Fitting an antibody to a bacterial carrier domain

The surface our binder covers is a helix and the loops and helices around it. An exposed phenylalanine and several aliphatic side chains form an oily patch, with a serine at one end and acidic residues around the rim. It belongs to a bacterial carrier domain-containing protein.

Here is the target: MKEKILNILKDIRPEFDFTASLNFIEDGMLDSFDIVTLVSELEDNFDVLIDGEDVIPENFDSIESIMNIIQKSKK

Here is the starting antibody Fv: VH: QVQLVESGPALVKPTQTLTLTCSFSGFSFSSKRLAISWIRQPPGKALEWLALIGSSSLEIYSSSLKTRLTISKDTSKSQVVLTMTNMDPVDTATYYCARYGRPKETKRPGLTLWGRGTLVTVSS VL: QPVLTQPPSASGTPGQRVTISCSGSSSVIGQLRVSWYQQVPGTAPKLLIYGNDYRPSGVPDRFSGSKSATSASLAISGLQSEDEADYYCAAYGNDIDQLLVFGGGTKLTVL

Computed backbone of the complex, before any changes:
Amino acid sequence: MKEKILNILKDIRPEFDFTASLNFIEDGMLDSFDIVTLVSELEDNFDVLIDGEDVIPENFDSIESIMNIIQKSKK
Amino acid sequence: QVQLVESGPALVKPTQTLTLTCSFSGFSFSSKRLAISWIRQPPGKALEWLALIGSSSLEIYSSSLKTRLTISKDTSKSQVVLTMTNMDPVDTATYYCARYGRPKETKRPGLTLWGRGTLVTVSS
Amino acid sequence: QPVLTQPPSASGTPGQRVTISCSGSSSVIGQLRVSWYQQVPGTAPKLLIYGNDYRPSGVPDRFSGSKSATSASLAISGLQSEDEADYYCAAYGNDIDQLLVFGGGTKLTVL
């Protein structure tokens, strides 16, 4: 799971090392369009439907947060 | 040929609900990192982003207009629909649909394709 | 809501280089990607520059973009009469419900 997420993030923003950040949003590594793209990629790659109410910055600010939102969306 | 075409009423009365349709051709909405956005422009004024719908379940609305907007899609008809409730003369504008694209070679997002726009006048 | 500020007008003569600025707080400009749109009166906007400095296919190389910590710039070299248009900068916000913010626009007149 973690490697898949890292590959998606590298594809979205290849200029950043997402393994070196504690908070992607505070560090300016993802903007709002990146989050839109990321949600679409996560739904496609993990076969989940992420609730629109869960599309908030704090759910996408780290690998752990992203893993948690994927697990929540599996049902 | 890839294109977007807006359609809807040219005249709407105050308090009525506006329904606009964005019909697209030459691309599929079902499987790409694509999104359709609505943007408006009052006469002689700046562009204002309204809403976005992605290829998945994602629907995003401008915070200032969130309570008045609904965006939906019908991928079988190649259409995206915007509704805006409680129209007011200040909502008079040209309404555009535009495609967010991310070219594979650069991976940089932008509004890469715009419709021609449709003027909606809100008047009694 | 983040604000992007552009001068309301700019002008130049054919052959000149003109620069249009787009300024905002460092949290909007410095960390975010800026795009530029050209709108000829009576037509839809057209993407000129995205990702701060990239030109899409079909945009002449006399258009260029740049960005600093607090501002972005569109430069037009070798100014031509068909460049007379309105120019808008835009940035993607940090807040999902402020996805895209446009500047107020700059009317470029070619004298």
């Amino acid at each position: 799971m973690k490697e898949k997420i890292l590959n998606i993030l590298k594809d979205i923003r290849p200029e950043f090392d997402f393994t070196a950040s504690l908070n992607f949003i505070e560090d300016g590594m993802l903007d709002s369009f990146d989050i839109v793209t990321l949600v679409s990629e996560l739904e496609d790659n993990f076969d989940v439907l992420i609730d629109g109410e869960d599309v908030i910055p704090e759910n996408f600010d780290s690998i752990e947060s992203i893993m948690n939102i994927i697990q929540k969306s599996k049902k | 040929q890839v294109q977007l075409v807006e359609s809807g009423p040219a005249l709407v009365k105050p308090t009525q609900t506006l329904t606009l349709t964005c019909s697209f051709s030459g691309f599929s909405f079902s499987s790409k990192r694509l999104a359709i956005s609505w943007i408006r422009q009052p006469p002689g004024k700046a562009l204002e982003w309204l809403a976005l719908i992605g290829s998945s379940s994602l629907e995003i609305y401008s915070s200032s207009l969130k309570t008045r907007l609904t965006i939906s899609k019908d991928t079988s008809k190649s259409q995206v629909v915007l509704t805006m409730t409680n129209m007011d003369p200040v909502d008079t504008a040209t309404y555009y649909c535009a495609r967010y694209g991310r070219p594979k070679e650069t991976k940089r997002p932008g509004l890469t394709l715009w419709g021609r726009g449709t003027l909606v006048t809100v008047s009694s | 809501q983040p604000v992007l500020t552009q001068p309301p007008s700019a002008s130049g003569t054919p052959g000149q280089r003109v620069t249009i600025s787009c300024s905002g707080s460092s949290s909007v400009i410095g960390q975010l990607r800026v795009s530029w749109y050209q709108q000829v009166p009576g037509t839809a906007p057209k993407l000129l520059i995205y990702g701060n400095d990239y030109r899409p296919s079909g945009v002449p190389d006399r258009f260029s973009g740049s960005k600093s910590a607090t501002s972005a710039s569109l430069a037009i070299s070798g100014l031509q009469s068909e460049d007379e248009a309105d120019y808008y900068c835009a940035a993607y916000g940090n807040d999902i419900d402020q996805l895209l913010v446009f500047g107020g626009g700059t009317k470029l007149t070619v004298l």

Every structure and outcome here comes from a model, and none has been checked by experiment. Numbering is sequential along each chain. Binder residues are marked heavy-chain or light-chain, and unmarked residues are the target's. Each round is compared with the baseline, the best design so far.

We begin with asparagine in place of heavy-chain Arg33, in CDR-H1, and tyrosine in place of light-chain Leu32, in CDR-L1. Predicted binding is about the same, so the baseline stays. The arginine's salt bridges to Asp11 and Glu41 disappear, and neither new residue makes steady contact. Those bridges may be worth little, as often happens where water competes for the charges.

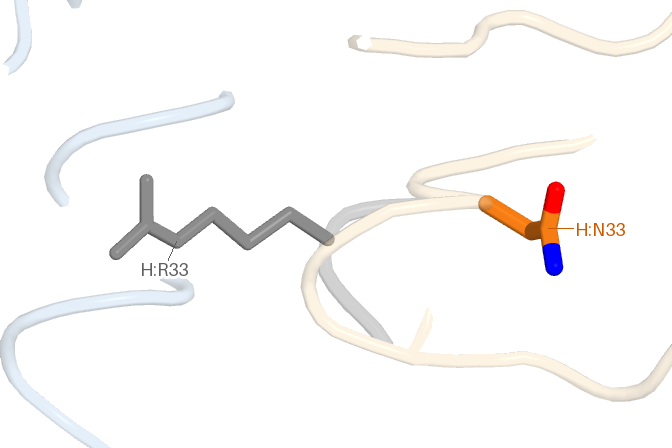
Asparagine replaces heavy-chain Arg33, with the old binder laid onto the new pose, old side chains gray, new ones orange and target residues blue, though none is near enough to draw here. Only one of the repeated predictions is pictured each time, with dashes for its possible hydrogen bonds; the description keeps to bonds found in a majority of the models.

Next comes threonine in place of heavy-chain Tyr100, in CDR-H3. This is a predicted gain and becomes the baseline. Both side chains rest against Phe33, but with threonine there, heavy-chain Arg102 also reaches that ring and hydrogen-bonds to Thr37, while light-chain Leu99 loses touch with the ring. The smaller residue plausibly gives the arginine room to settle.

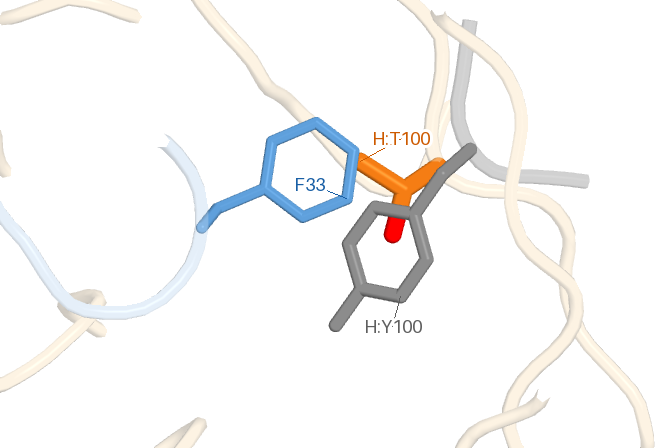
Threonine replaces heavy-chain Tyr100 beside Phe33.

Serine in place of light-chain Asn94, in CDR-L3, leaves predicted binding essentially unchanged and is set aside. Asparagine only grazes Ile25, Ser32 and Pro57, and serine grazes just the proline, so little seems to be at stake.

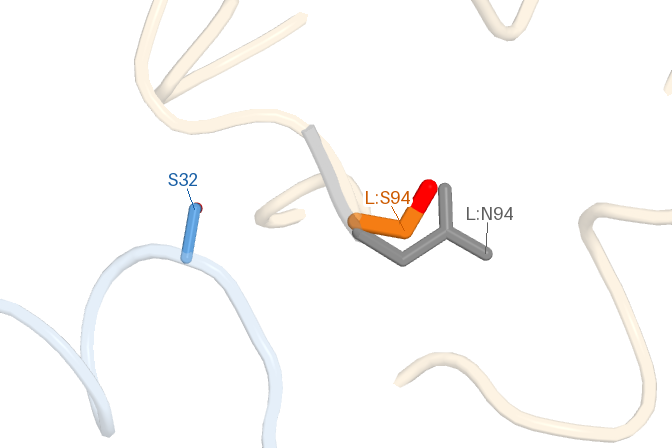
Serine replaces light-chain Asn94 near Ser32.

Now take glycine in place of heavy-chain Arg33 with lysine in place of heavy-chain Arg102. The model sees no real difference, and the baseline holds. The bridges to Asp11 and Glu41 again go without evident cost. Lysine gives up the Thr37 hydrogen bond but still lies against Phe33 and pairs with Asp34, suggesting that a long, positive side chain can do most of this job.

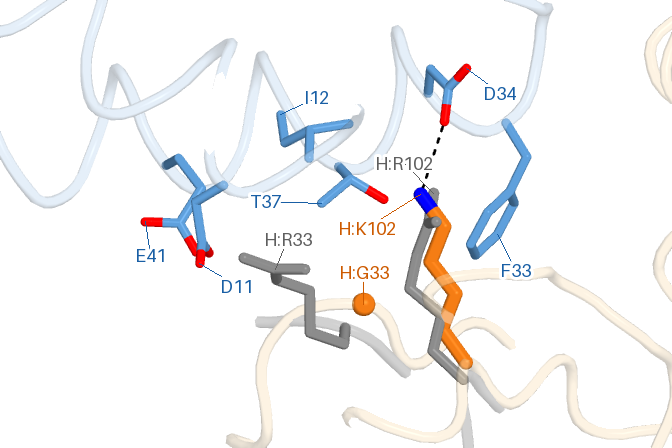
Glycine replaces heavy-chain Arg33 and lysine replaces heavy-chain Arg102, shown with Asp11, Phe33, Asp34, Thr37 and Glu41.

Histidine in place of heavy-chain Ser57, in CDR-H2, together with glutamate in place of light-chain Ile96, in CDR-L3, is expected to hurt, and we keep neither. Histidine retains the hydrogen bond to Glu43 and adds contacts with Leu49 and the Ile50 backbone. Glutamate touches Pro57, but abandons isoleucine's packing against Ser32, Ile35 and Val55 and brings negative charge close to Glu58. That makes it the likelier culprit, though the pair is not separated.

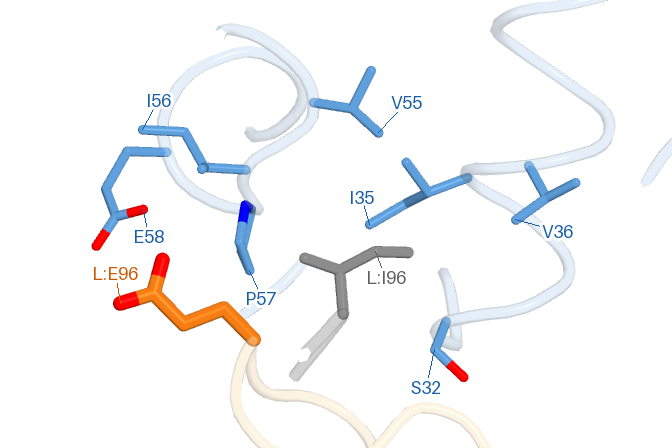
Glutamate replaces light-chain Ile96 near Ser32, Ile35, Val55, Pro57 and Glu58.

With serine in place of light-chain Leu99, also in CDR-L3, predicted binding is weaker, so leucine stays. Leucine packs against Ser32 and hydrogen-bonds to it through the backbone, whereas serine makes no lasting contact. Light-chain Gly93 also loses a hydrogen bond to Ser32, and light-chain Ile96 shifts toward Ile56 and Pro57. The hydrophobic side chain apparently holds the loop where its backbone can meet the target.

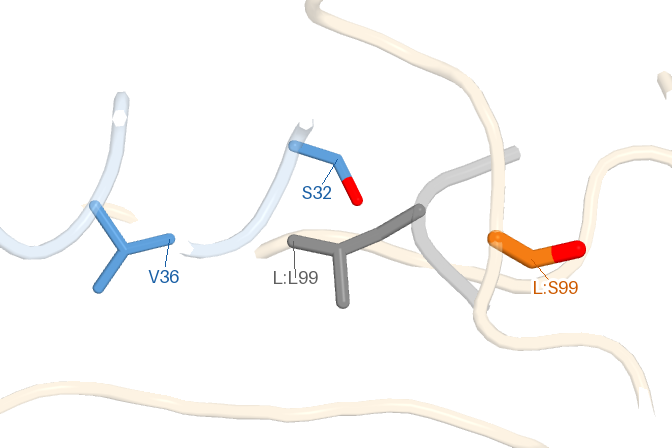
Serine replaces light-chain Leu99 near Ser32 and Val36.

The next round combines tryptophan in place of heavy-chain Leu52, in CDR-H2, methionine in place of heavy-chain Arg102, and histidine in place of light-chain Gly93. The result is a predicted loss and is discarded. Tryptophan contacts Val36 where leucine contacted Phe33. Methionine still touches Phe33 but cannot pair with Asp34 and loses the bond to Thr37. Histidine preserves the backbone bonds to Ser32, so the heavy-chain changes offer the more visible explanation.

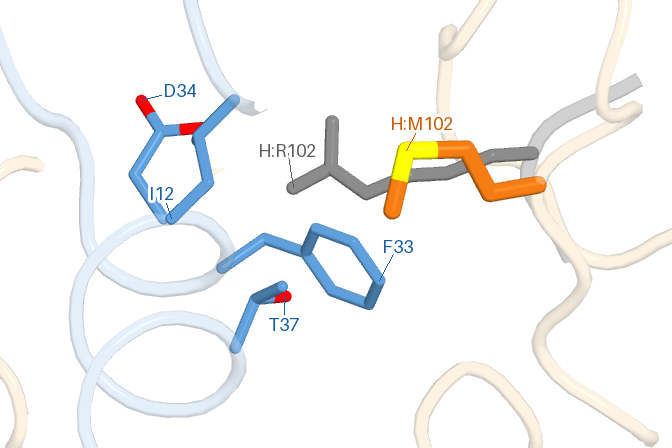
Methionine replaces heavy-chain Arg102 among Ile12, Phe33, Asp34 and Thr37.

Alanine in place of heavy-chain Ile60, in CDR-H2, with aspartate in place of light-chain Gly93, is predicted to impair binding and is dropped. Before, the isoleucine brushes Val36 and the glycine backbone bonds to Ser32. Afterward, the model cannot place the binder reliably, so there are no new contacts to read. An added acid near Asp31 and Asp34 could be unwelcome, but that is conjecture.

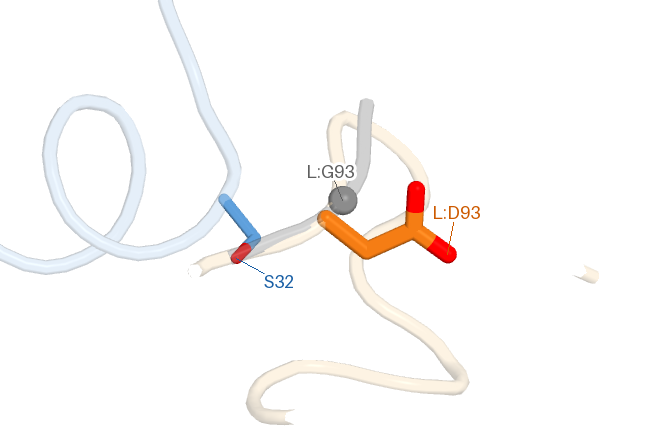
Aspartate replaces light-chain Gly93 beside Ser32.

We turn to leucine in place of heavy-chain Arg102, histidine in place of light-chain Gln31, in CDR-L1, and arginine in place of light-chain Gly93. This design is less likely to bind, by the model, and the baseline stands. Histidine packs against Gly28, which glutamine only skims, and the new arginine keeps the backbone bonds to Ser32. Leucine, however, loses the contacts with Phe33, Asp34 and Thr37. As with methionine, removing the positive charge accompanies a setback, though both rounds also replace light-chain Gly93.

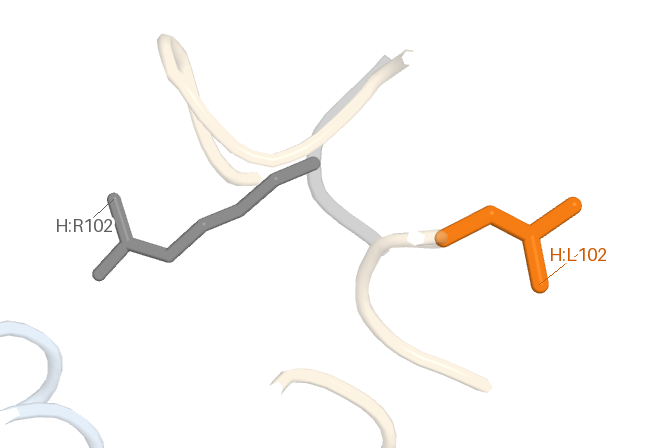
Leucine replaces heavy-chain Arg102, with the old binder laid onto the new pose and no target residue near enough to draw.

Leucine in place of heavy-chain Ile60, with arginine in place of light-chain Tyr92, in CDR-L3, gives a large predicted loss and is rejected. The tyrosine lies against Asp31 and Phe33, and no trustworthy pose emerges for the variant. Losing a central aromatic ring seems more serious than changing a marginal isoleucine, yet both rounds that alter heavy-chain Ile60 leave the pose uncertain, so it may matter too.

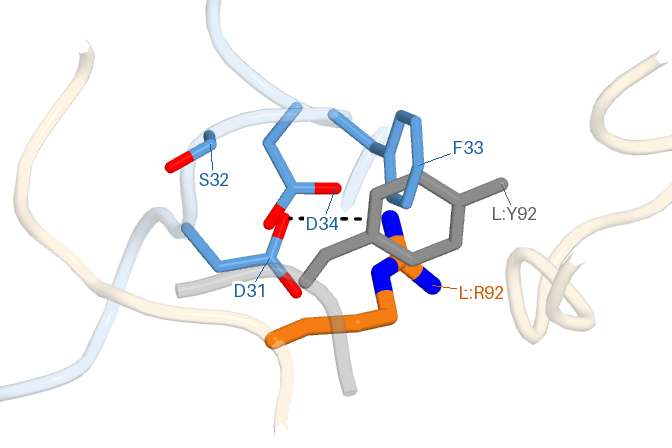
Arginine replaces light-chain Tyr92 near Asp31, Ser32, Phe33 and Asp34.

Isoleucine in place of light-chain Leu99 is expected to make little difference, and the baseline stays. Unlike serine, it keeps both the packing and the backbone bond at Ser32, although light-chain Ile96 slips off that residue. Hydrophobic bulk seems to count for more here than exact branching.

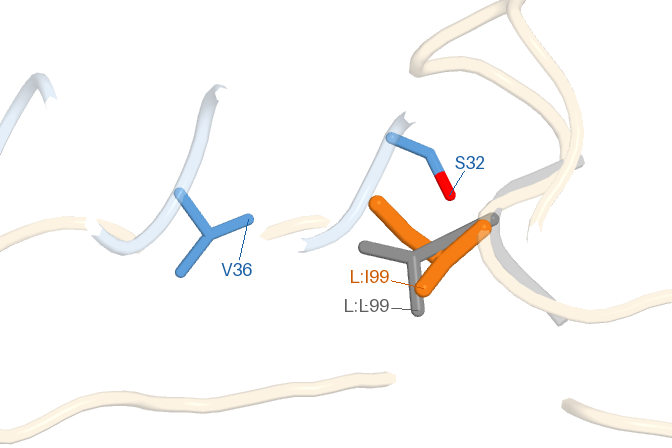
Isoleucine replaces light-chain Leu99 near Ser32 and Val36.

Now consider three substitutions in CDR-L3: phenylalanine in place of light-chain Tyr92, serine in place of light-chain Asn94, and proline in place of light-chain Ile96. Together they are predicted to improve binding, and all enter the baseline. Phenylalanine keeps the contacts with Asp31 and Phe33, so the hydroxyl looks dispensable. Serine, neutral on its own earlier, still only grazes the target. Proline holds Ile35 and Val55 and trades Ser32 for Pro57, while light-chain Asp95 gains Pro57 and light-chain Leu99 regains Phe33. A stiffer, better-seated loop is a reasonable reading, but the credit belongs to the set.

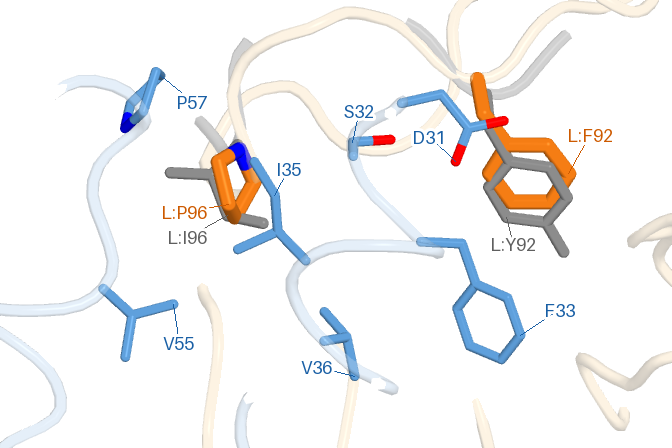
Phenylalanine replaces light-chain Tyr92 and proline replaces light-chain Ile96, shown with Asp31, Phe33, Ile35, Val55 and Pro57.

Threonine in place of heavy-chain Gly54, in CDR-H2, with lysine in place of light-chain Gln31, is expected to help, and both are carried forward. Threonine lightly touches Val36 and Ser40, where glycine has no steady contact. Lysine keeps glutamine's packing against Gly28 and adds a hydrogen bond to the Glu26 backbone. Its charge should also suit this acidic edge, though either substitution could supply the gain.

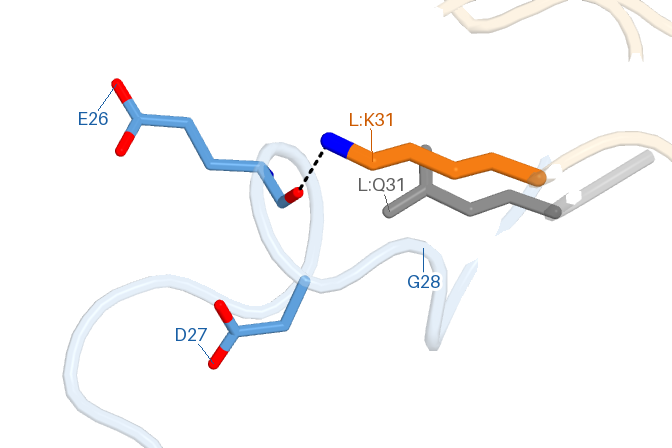
Lysine replaces light-chain Gln31 near Glu26, Asp27 and Gly28.

With lysine in place of heavy-chain Ser56, in CDR-H2, and serine in place of heavy-chain Lys107, in CDR-H3, predicted binding holds level, and neither is adopted. The new lysine exchanges a hydrogen bond to Ser40 for a salt bridge to Asp44. The new serine gives up a salt bridge and hydrogen bond to Asp11 and merely brushes Ile12, Pro14 and Glu15. One bridge might be compensating for the other.

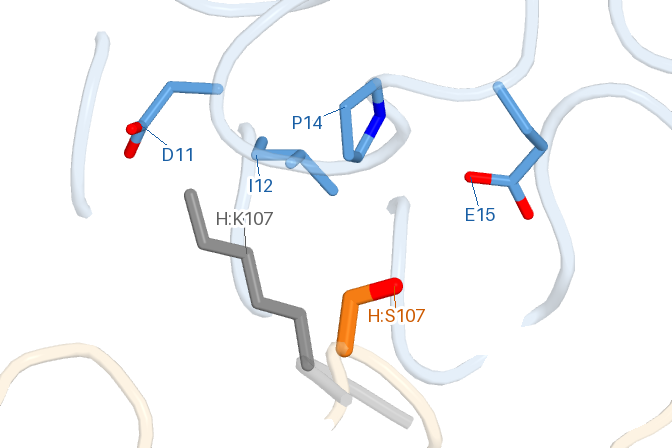
Serine replaces heavy-chain Lys107 near Asp11, Ile12, Pro14 and Glu15.

Lysine in place of heavy-chain Ser56, on its own, also brings no predicted change, and the baseline remains. It makes the same exchange of Ser40 for Asp44. With no gain here to offset a loss, the Asp11 contacts of heavy-chain Lys107 probably contribute little as well.

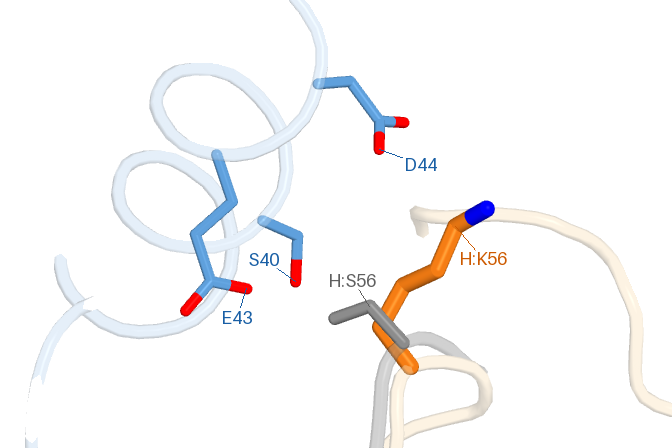
Lysine replaces heavy-chain Ser56 near Ser40, Glu43 and Asp44.

The best design therefore carries heavy-chain Thr54 and Thr100, and light-chain Lys31, Phe92, Ser94 and Pro96. It represents a large predicted gain over the start, with moderate confidence in the modelled interface.

Here is its sequence: VH: QVQLVESGPALVKPTQTLTLTCSFSGFSFSSKRLAISWIRQPPGKALEWLALITSSSLEIYSSSLKTRLTISKDTSKSQVVLTMTNMDPVDTATYYCARTGRPKETKRPGLTLWGRGTLVTVSS VL: QPVLTQPPSASGTPGQRVTISCSGSSSVIGKLRVSWYQQVPGTAPKLLIYGNDYRPSGVPDRFSGSKSATSASLAISGLQSEDEADYYCAAFGSDPDQLLVFGGGTKLTVL

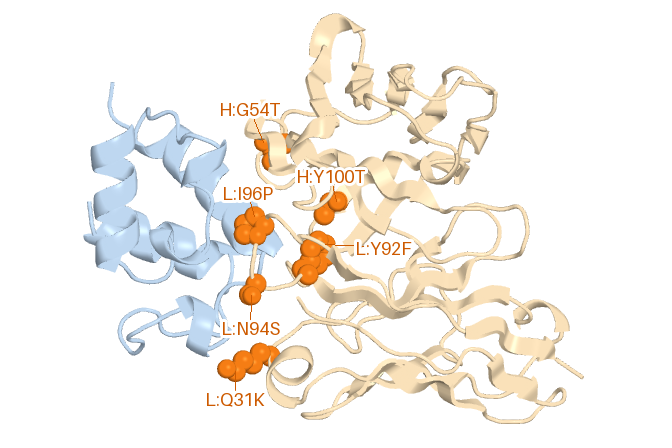
The whole final complex, with the target pale blue, the binder pale orange and side chains that differ from the start as orange spheres.

So what does this target want? The predictions favor a close fit around Phe33, with compact threonine at heavy-chain 100, leucine retained at heavy-chain 52, an aromatic ring at light-chain 92, and arginine or lysine at heavy-chain 102 to reach Asp34 as well. At Ser32, they favor backbone hydrogen bonds supported by leucine or isoleucine at light-chain 99. The preferred combinations also put nonpolar proline at light-chain 96 against Ile35, Val55 and Pro57, lysine at light-chain 31 near Glu26, and threonine at heavy-chain 54.

The predictions argue against a small polar residue at light-chain 99 and, less directly, against an acid near Glu58, a charge at light-chain 92 or an uncharged heavy-chain 102. Light-chain Gly93 and heavy-chain Ile60 are safest left alone, although neither is changed in isolation. Salt bridges to Asp11, Glu41 and Asp44 on the rim barely move predicted binding, so the model favors attending first to the fit around Ser32 and Phe33.